The starting design, a 68-residue minibinder, lay with two helices against a largely helical face of its target, the DNA mimic protein DMP19 C-terminal domain-containing protein from Hyphomicrobiaceae.

Target sequence: MDLSRSDDLILDAAWRMSLNKLARDAKGRFSESRLAEEVSDAANTNEPYSTVLIVLSAQGIIDNGGLCAFLESDWPHSPPYDLFTVRCRKIGATASAQAITSAIDWLGLEEPHLEQAKRDALLDDFRDDETGTHLLHKLGASIYDDDVWQKLVDFIKDNSDYFDQQI

Starting binder: RLEELEERYEEIVERAEEYARDFVEDIEDYDPDLTPEQREAIYRYVKNTYLLIYGQGVLRAIREELRR

Predicted starting complex, target first:
């Protein structure tokens, strides 16, 4: 990867390289079940690829559809939300991790990651409730102000050895 | 407007399919021994992840319009 490229090109190339690296087993063979396992386990340490894939994907959802779209989304294998918050903290996006945590706590579900139907129902009620709409907009604004894209670009550059080999 | 949102979603689907095809072709240049089943699995994963990233917000907007 040419790290002198624009930020958008760096992010796309790193996402593709991360996906390709995470999708391969120890013998270099592609495995869909391996990929699903690697992107679903918060304790998985295949770094820096796991952080790039997860943070870029989460921020992409939030940019395109807000925090509501993120909470309605069901990530492969329905991992606990600390998959996202741990990795946001790794790149220094602590306000984003806190905002996601606050939104999850507001839902009030015991295992929110496993309860897509309940999340959808609460978010439908939330859309009809002006107070709840304001809360999610405020939390989303704090994520926007956390500069996640720049922090992710900086993280990729700080780990350039993992991405330069595939230019 | 509902029709405009549906067009946007269909454009995102087309982009996801193109992105996934390009991704699979890049992998095939590097690993020509992929089976058809492996190629399909890669394609599906990449397309669906792209749709999650770029399409989920448009699907929300469509649902909101249908509620009115």
């Amino acid at each position: 990867m040419d790290l002198s490229r624009s930020d958008d090109l760096i992010l796309d190339a790193a996402w593709r390289m991360s996906l390709n690296k995470l999708a391969r087993d120890a013998k270099g063979r592609f495995s869909e079940s391996r990929l699903a396992e690697e992107v679903s386990d918060a304790a998985n340490t295949n770094e820096p690829y796991s952080t790039v894939l997860i943070v870029l994907s989460a921020q992409g959802i939030i940019d395109n559809g807000g925090l509501c779209a993120f909470l309605e989304s069901d990530w492969p294998h329905s991992p606990p939300y600390d998959l996202f918050t741990v990795r946001c903290r790794k790149i220094g996006a602590t306000a984003s991790a806190q905002a996601i945590t606050s939104a999850i706590d507001w839902l009030g579900l015991e295992e929110p990651h496993l309860e897509q139907a309940k999340r959808d129902a609460l978010l439908d009620d939330f859309r009809d409730d002006e107070t709840g709409t304001h809360l999610l907009h405020k939390l989303g604004a704090s994520i926007y102000d956390d500069d996640v894209w720049q922090k992710l670009v900086d993280f990729i550059k700080d780990n350039s050895d993992y991405f330069d080999q595939q230019i | 407007r509902l029709e405009e949102l549906e067009e946007r979603y269909e454009e995102i689907v087309e982009r996801a399919e193109e992105y996934a095809r390009d991704f699979v072709e890049d992998i095939e240049d590097y690993d020509p021994d992929l089976t058809p089943e492996q190629r399909e699995a890669i394609y599906r994963y990449v397309k669906n992840t792209y749709l999650l990233i770029y399409g989920q917000g448009v699907l929300r907007a469509i649902r909101e319009e249908l509620r009115r």

Every structure and every change in binding described here was predicted by computation, not measured.

The binder's first helix ran past the target's Asp12, Trp15, Arg16, Leu19 and Asn20. The second stretched from the target's Phe30, across a mostly nonpolar surface around Trp15, Ile61 and Trp75, to salt bridges with Glu72, Asp124 and Arg127. This design began as the running best, and each change was made to the binder.

The first candidate had glutamine in place of Asp26, which formed a salt bridge with the target's Arg16. By the model it was about as likely to bind as the start, and it was not kept. Gln26 hydrogen-bonded to the same arginine, so a neutral polar partner apparently sufficed.

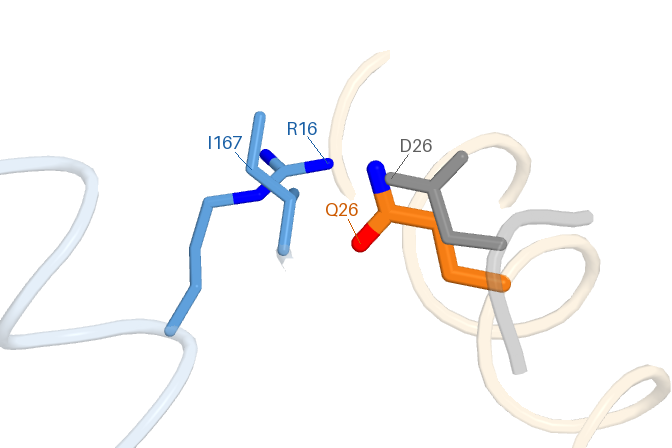
Glutamine in place of Asp26 beside the target's Arg16 and Ile167, with the old side chain gray, the new one orange and target residues blue. Each close-up shows one of several predicted models, with close polar atoms joined by dashes; only those that persist from model to model count as bonds in the text.

Next came glutamine in place of Phe23, glutamate for Arg44, glycine for Tyr45 and valine for Ile53. On the target, Phe23 had touched Arg16, Leu19 and Asn20, Tyr45 had met Leu19 and Leu35, and Ile53 had lain against Trp15, Ser57 and Gly60. Arg44 had no lasting partner. The model judged this candidate less likely to bind and could not place it reliably. Losing so much nonpolar surface may have been responsible.

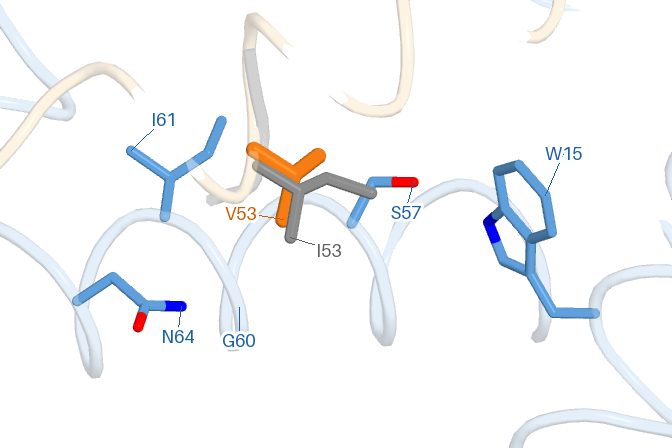
Valine in place of Ile53, overlaid on the earlier pose, near the target's Trp15, Ser57 and Gly60.

Another candidate put glutamine in place of Tyr45 and leucine in place of both Ile53 and Tyr54, the latter only grazing the target's Asn64. It too was predicted less likely to bind, with no trustworthy pose. Removing the ring beside the target's Leu19 was a plausible cause, though not a separable one.

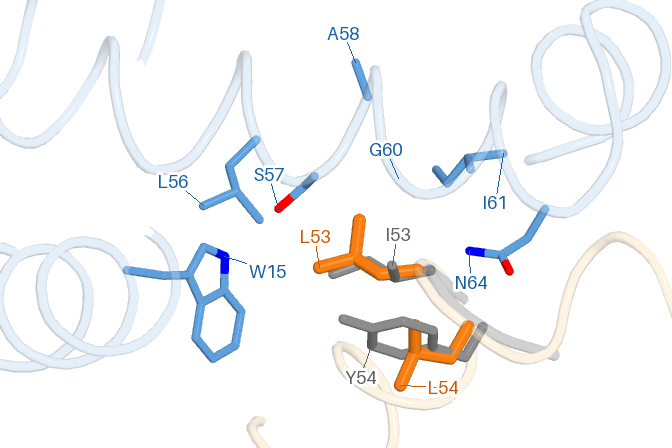
Leucines in place of Ile53 and Tyr54, overlaid on the earlier pose, near the target's Trp15, Ile61 and Asn64.

Methionine in place of Leu52 was then combined with histidine for Ile53 and tyrosine for Arg63. Leu52 had rested on the target's Ile61, Ser73 and Trp75, and Arg63 had paired with its Glu72. Binding became less likely, by the model, and the placement was uncertain. A polar ring in a close-packed spot, or the missing charge, could have contributed.

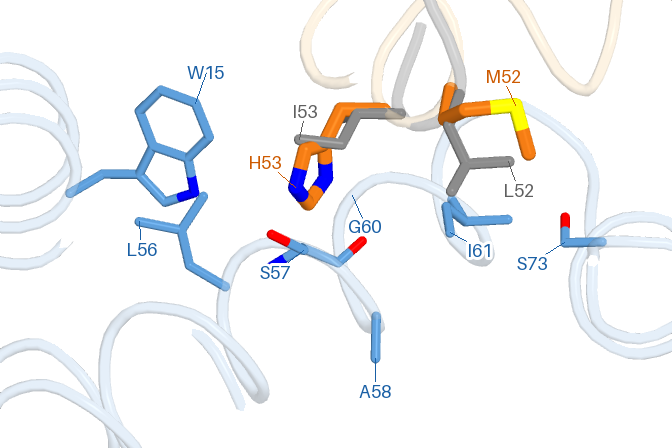
Histidine and methionine in place of Ile53 and Leu52, overlaid on the earlier pose, near the target's Trp15, Ile61 and Ser73.

Leucine in place of Tyr19 came with alanine for Tyr45 and glutamate for Tyr54. Tyr19 had hydrogen-bonded to the target's Asp12 and leaned on Trp15 and Arg16. This candidate was less likely to bind, by the model, and had no dependable pose. Leucine cannot make that hydrogen bond, and alanine fills little of a tyrosine's space, so either might have mattered.

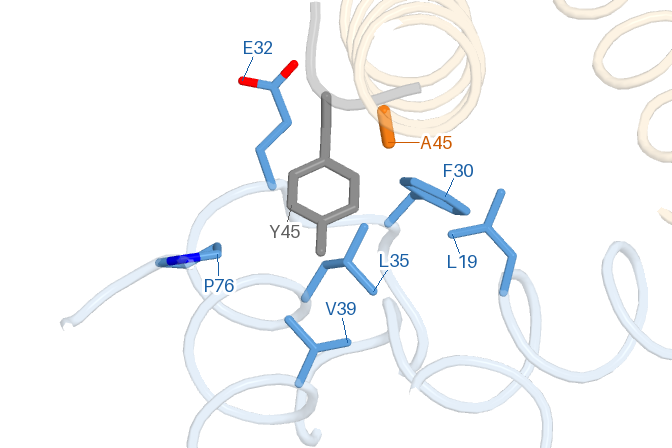
Alanine in place of Tyr45, with the target's Leu19, Leu35 and Val39.

In the binder's loop, glutamine went in place of Leu34, which just brushed the target's Phe30. The predicted likelihood of binding hardly moved, and the start remained the running best. The pose was too uncertain for the contacts to explain anything.

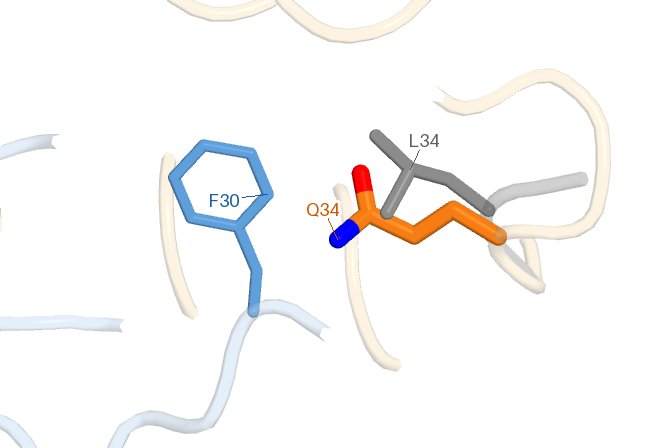
Glutamine in place of Leu34, with the target's Phe30.

Histidine in place of Gln38 altered another residue at the fringe of the target's Phe30. The model found it about as likely to bind, and it was set aside. His38 hydrogen-bonded to the backbone of the target's Leu22 and touched Arg24 and Phe30, while the binder's Arg67 stopped leaning on Arg127. Extra contacts at this edge seemed to bring no net gain.

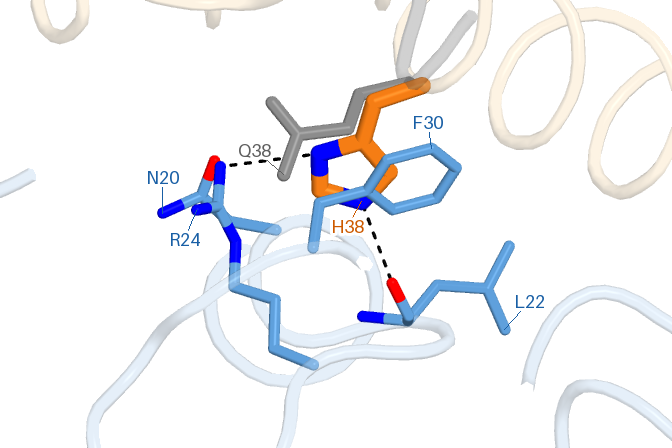
Histidine in place of Gln38, with the old binder overlaid on the new pose, near the target's Leu22, Arg24 and Phe30.

The following candidate had aspartate in place of Phe23, leucine for Ile53, glutamine for Tyr54 and aspartate for Glu64, which had formed a salt bridge with the target's Arg127. Its modelled chance of binding was essentially unchanged, and it was not kept. The binder shifted, with Asp23 touching the target's Leu19, Leu53 meeting Gly60 and Ile61, and Asp64 finding no stable partner. Neither the Phe23 ring nor that salt bridge appeared indispensable.

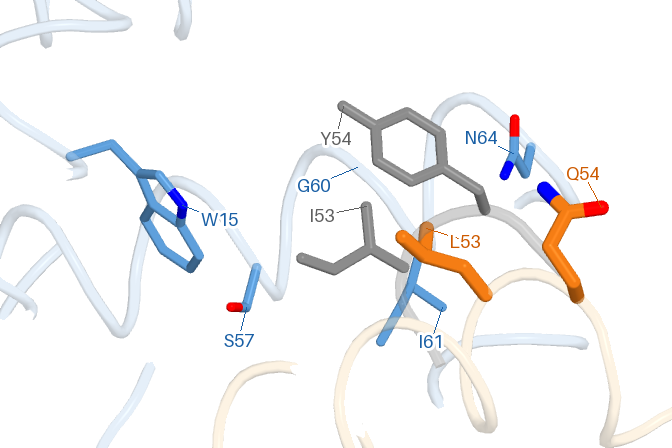
Leucine and glutamine in place of Ile53 and Tyr54, near the target's Gly60, Ile61 and Asn64.

Threonine in place of Asp22, a residue only glancing off the target's Arg16, left the design about as likely to bind, by the model, and was not adopted. Thr22 was just as distant, which probably explained the indifference.

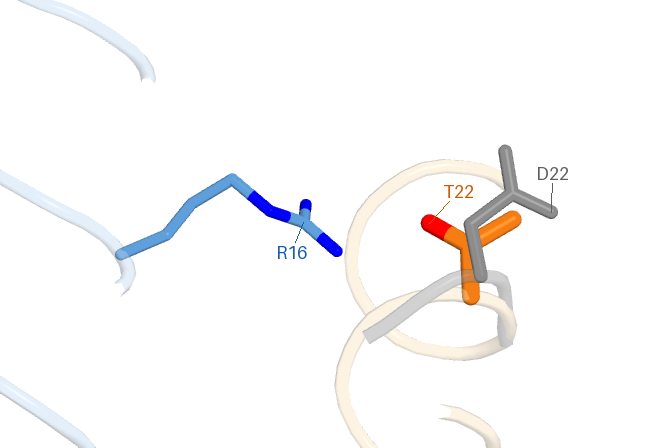
Threonine in place of Asp22, with the target's Arg16.

Valine in place of Phe23 was tried alone, removing the ring that lay across the target's Arg16, Leu19 and Asn20. By the model this candidate was far more likely to bind, and it became the running best. Val23 touched only Arg16, but the binder's Ile27, Gln38 and Tyr45 gained contact with the target's Asn20, Phe30 and Val39, respectively, while some packing on Trp15 and Trp75 was lost. A compact nonpolar residue may have let the helices seat better. Size alone seemed insufficient, since aspartate here had brought no gain, albeit among other changes.

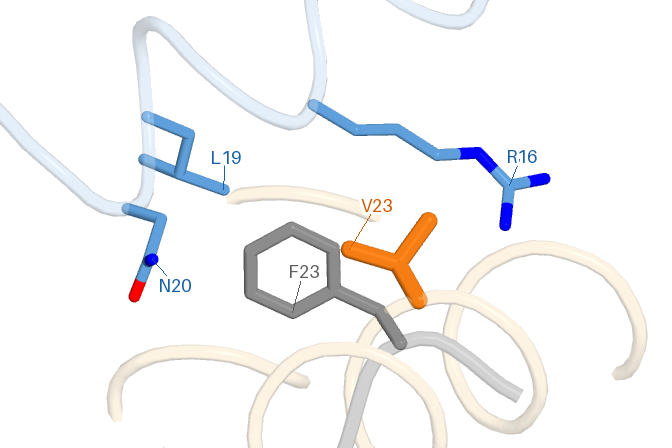
Valine in place of Phe23, with the target's Arg16, Leu19 and Asn20.

Onto that design went phenylalanine in place of Tyr30, valine for Ala41 and alanine for Glu64. These had touched the target's Asn20, Glu32 and, faintly, Arg127, respectively. The result was more likely to bind, by the model, and all three changes were carried forward. The binder's Phe30 now also reached the target's Ile167, Val41 added contact with the target's own Phe30, and Ala64 had no steady partner. Broader nonpolar packing was a reasonable explanation, although no one change could be credited.

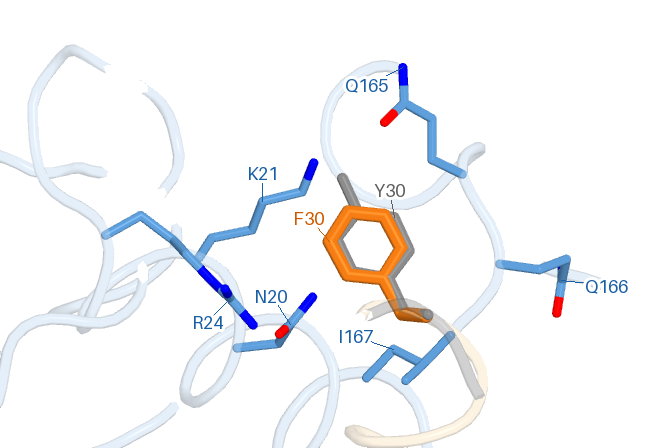
Phenylalanine in place of Tyr30, near the target's Asn20 and Ile167.

Isoleucine in place of Asp26 was joined by methionine for Gln38 and isoleucine for Val46. The old residues had paired with the target's Arg16 and touched its Phe30 and Trp15, respectively. The model made this candidate far less likely to bind. The pose moved, Met38 turned to the target's Ala23 and Arg24, Ile46 touched Trp15 and Leu19, and the binder's Arg60 lost its packing on Glu72. Ile26 still lay against Arg16 but, unlike aspartate or glutamine, could not hydrogen-bond to it, which may have been part of the cost.

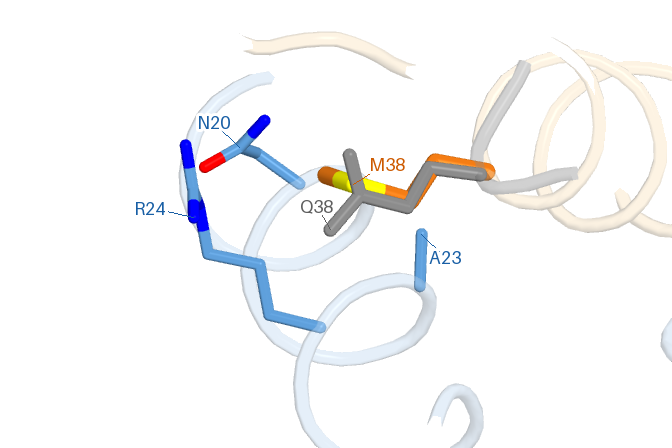
Methionine in place of Gln38, with the old binder overlaid on the new pose, near the target's Ala23 and Arg24.

Methionine then went in place of Tyr45, which by now nestled among the target's Trp15, Leu19, Leu35, Val39, Leu53 and Pro76. With this single change the design became far less likely to bind, by the model. Met45 reached only the target's Leu19 and Leu22. The pocket seemed to need a broad ring, consistent with the earlier candidates carrying glycine, glutamine or alanine here.

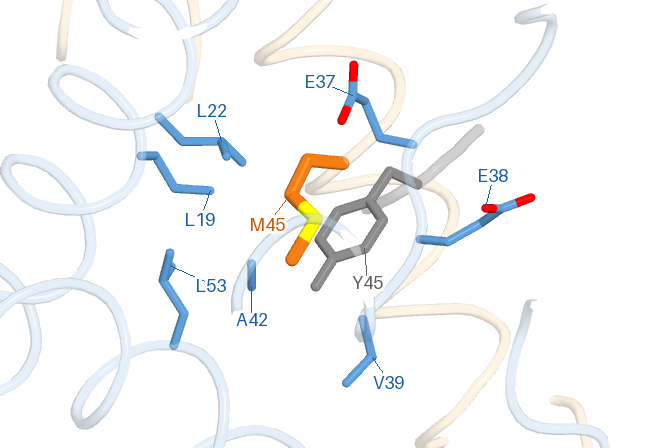
Methionine in place of Tyr45, near the target's Leu19, Leu22, Val39 and Leu53.

Leucine in place of Ile27 reshaped a side chain resting on the target's Leu19 and Asn20. Binding was predicted to be less likely. Leu27 kept Leu19 but traded Asn20 for Arg16, suggesting that the position of the branch mattered as well as hydrophobicity.

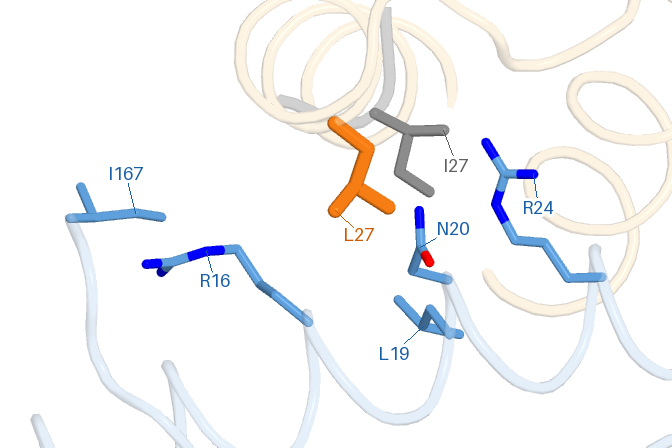
Leucine in place of Ile27, near the target's Arg16, Leu19 and Asn20.

A further candidate had leucine in place of Phe30, alanine for Leu34 and methionine for Ile53. On the target, these had touched Asn20 and Ile167, Phe30, and Gly60, respectively. It was less likely to bind, by the model. Leu30 kept only Ile167, and Met53 spread over Ser57, Gly60 and Ile61. Both Ala34 and the binder's Val41 lost touch with the target's Phe30, which perhaps outweighed new hydrogen bonds from Gln38 and Tyr45.

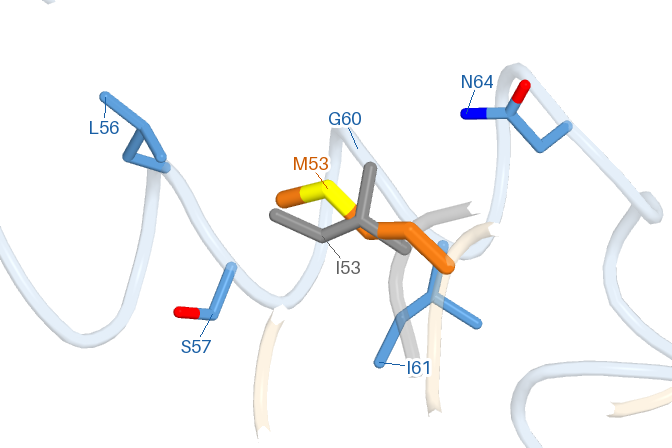
Methionine in place of Ile53, near the target's Ser57, Gly60 and Ile61.

Leucine in place of Phe30 returned, now with serine for Asp22, isoleucine for Thr49 and lysine for Arg63. In the running best, Asp22 formed a salt bridge with the target's Arg16, Thr49 touched Trp15, and Arg63 had no persistent partner. The model found this candidate more likely to bind, and it took over as the running best. Ser22 hydrogen-bonded to Arg16, Ile49 packed against Trp15, Trp75 and Pro76, and Lys63 bridged Glu72 and Asp124. Fuller packing and better charge pairing could both have helped. Leu30, again touching only Ile167, had now appeared in both a loss and a gain, so its own effect was unclear.

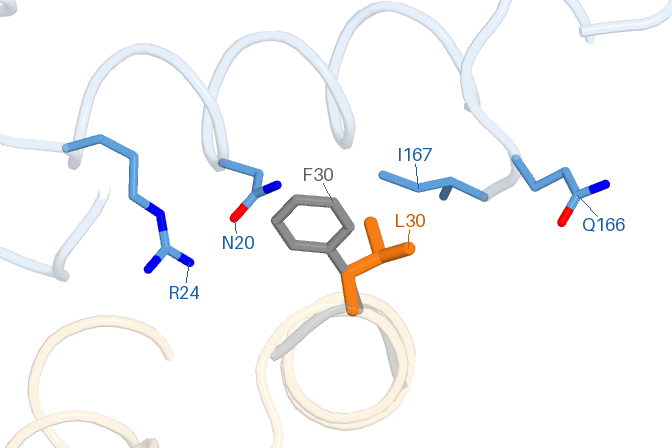
Leucine in place of Phe30, near the target's Asn20 and Ile167.

Glutamine in place of Val23 was combined with histidine for Ile53, tyrosine for Gln56 and leucine for Arg67. On the target, Val23 had touched Arg16, Ile53 had lain on Ser57 and Gly60, Gln56 had met Ala69, and Arg67 had paired with Asp124. This candidate was far less likely to bind, by the model, and could not be placed with confidence. Crowding by the new rings and the loss of a salt bridge were possible causes.

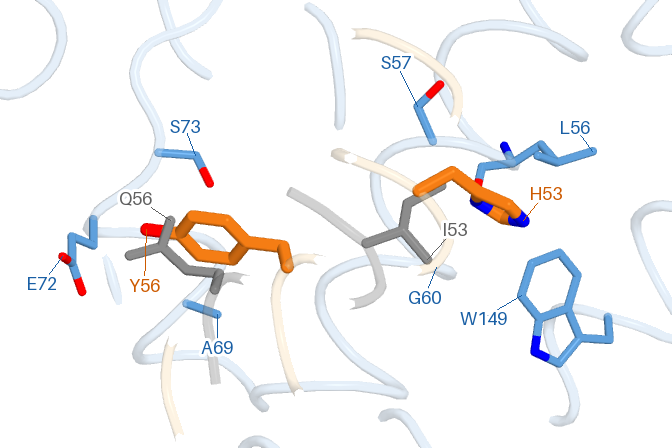
Histidine and tyrosine in place of Ile53 and Gln56, near the target's Ser57, Gly60 and Ala69.

The best design overall therefore carried Ser22, Val23, Leu30, Val41, Ile49, Lys63 and Ala64. By the model it was far more likely to bind than the start, and its interface was predicted with confidence.

Final binder: RLEELEERYEEIVERAEEYARSVVEDIEDLDPDLTPEQREVIYRYVKNIYLLIYGQGVLRAIKAELRR

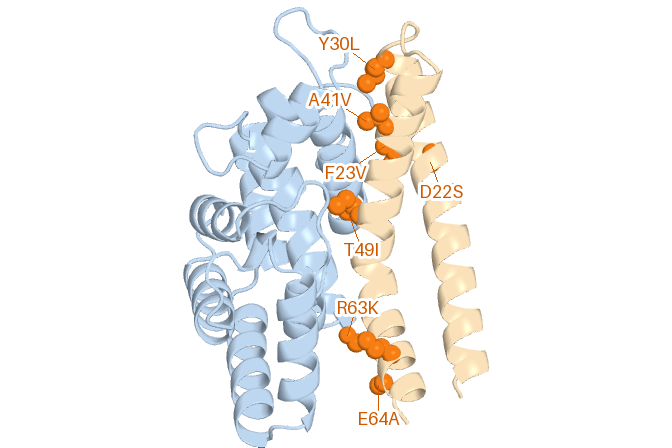
The whole final complex, with the target pale blue, the binder pale orange and side chains differing from the start as orange spheres.

The predictions favored a nonpolar centre with matched polar groups at either end. Single changes gave the firmest lessons: the binder's Tyr45 in the pocket around the target's Trp15, Leu19 and Val39, a compact valine at binder position 23, and isoleucine at 27. Combined changes and the final contacts pointed, less firmly, to aliphatic residues at binder positions 49, 52 and 53 against the target's Trp15, Trp75, Ile61 and Gly60, and at 34, 41 and 42 around its Phe30.

On the first helix, the favored design offered Tyr19 to the target's Asp12 and hydrogen-bonding side chains at 22 and 26 to its Arg16. On the second, positive charges at 60, 63 and 67 faced the target's Glu72 and Asp124, while an acid at 64 seemed unnecessary. The predictions argued most clearly against losing the ring at 45, keeping a bulky one at 23 or putting leucine at 27. More tentatively, they disfavored histidine at 53 and a purely nonpolar residue at 26.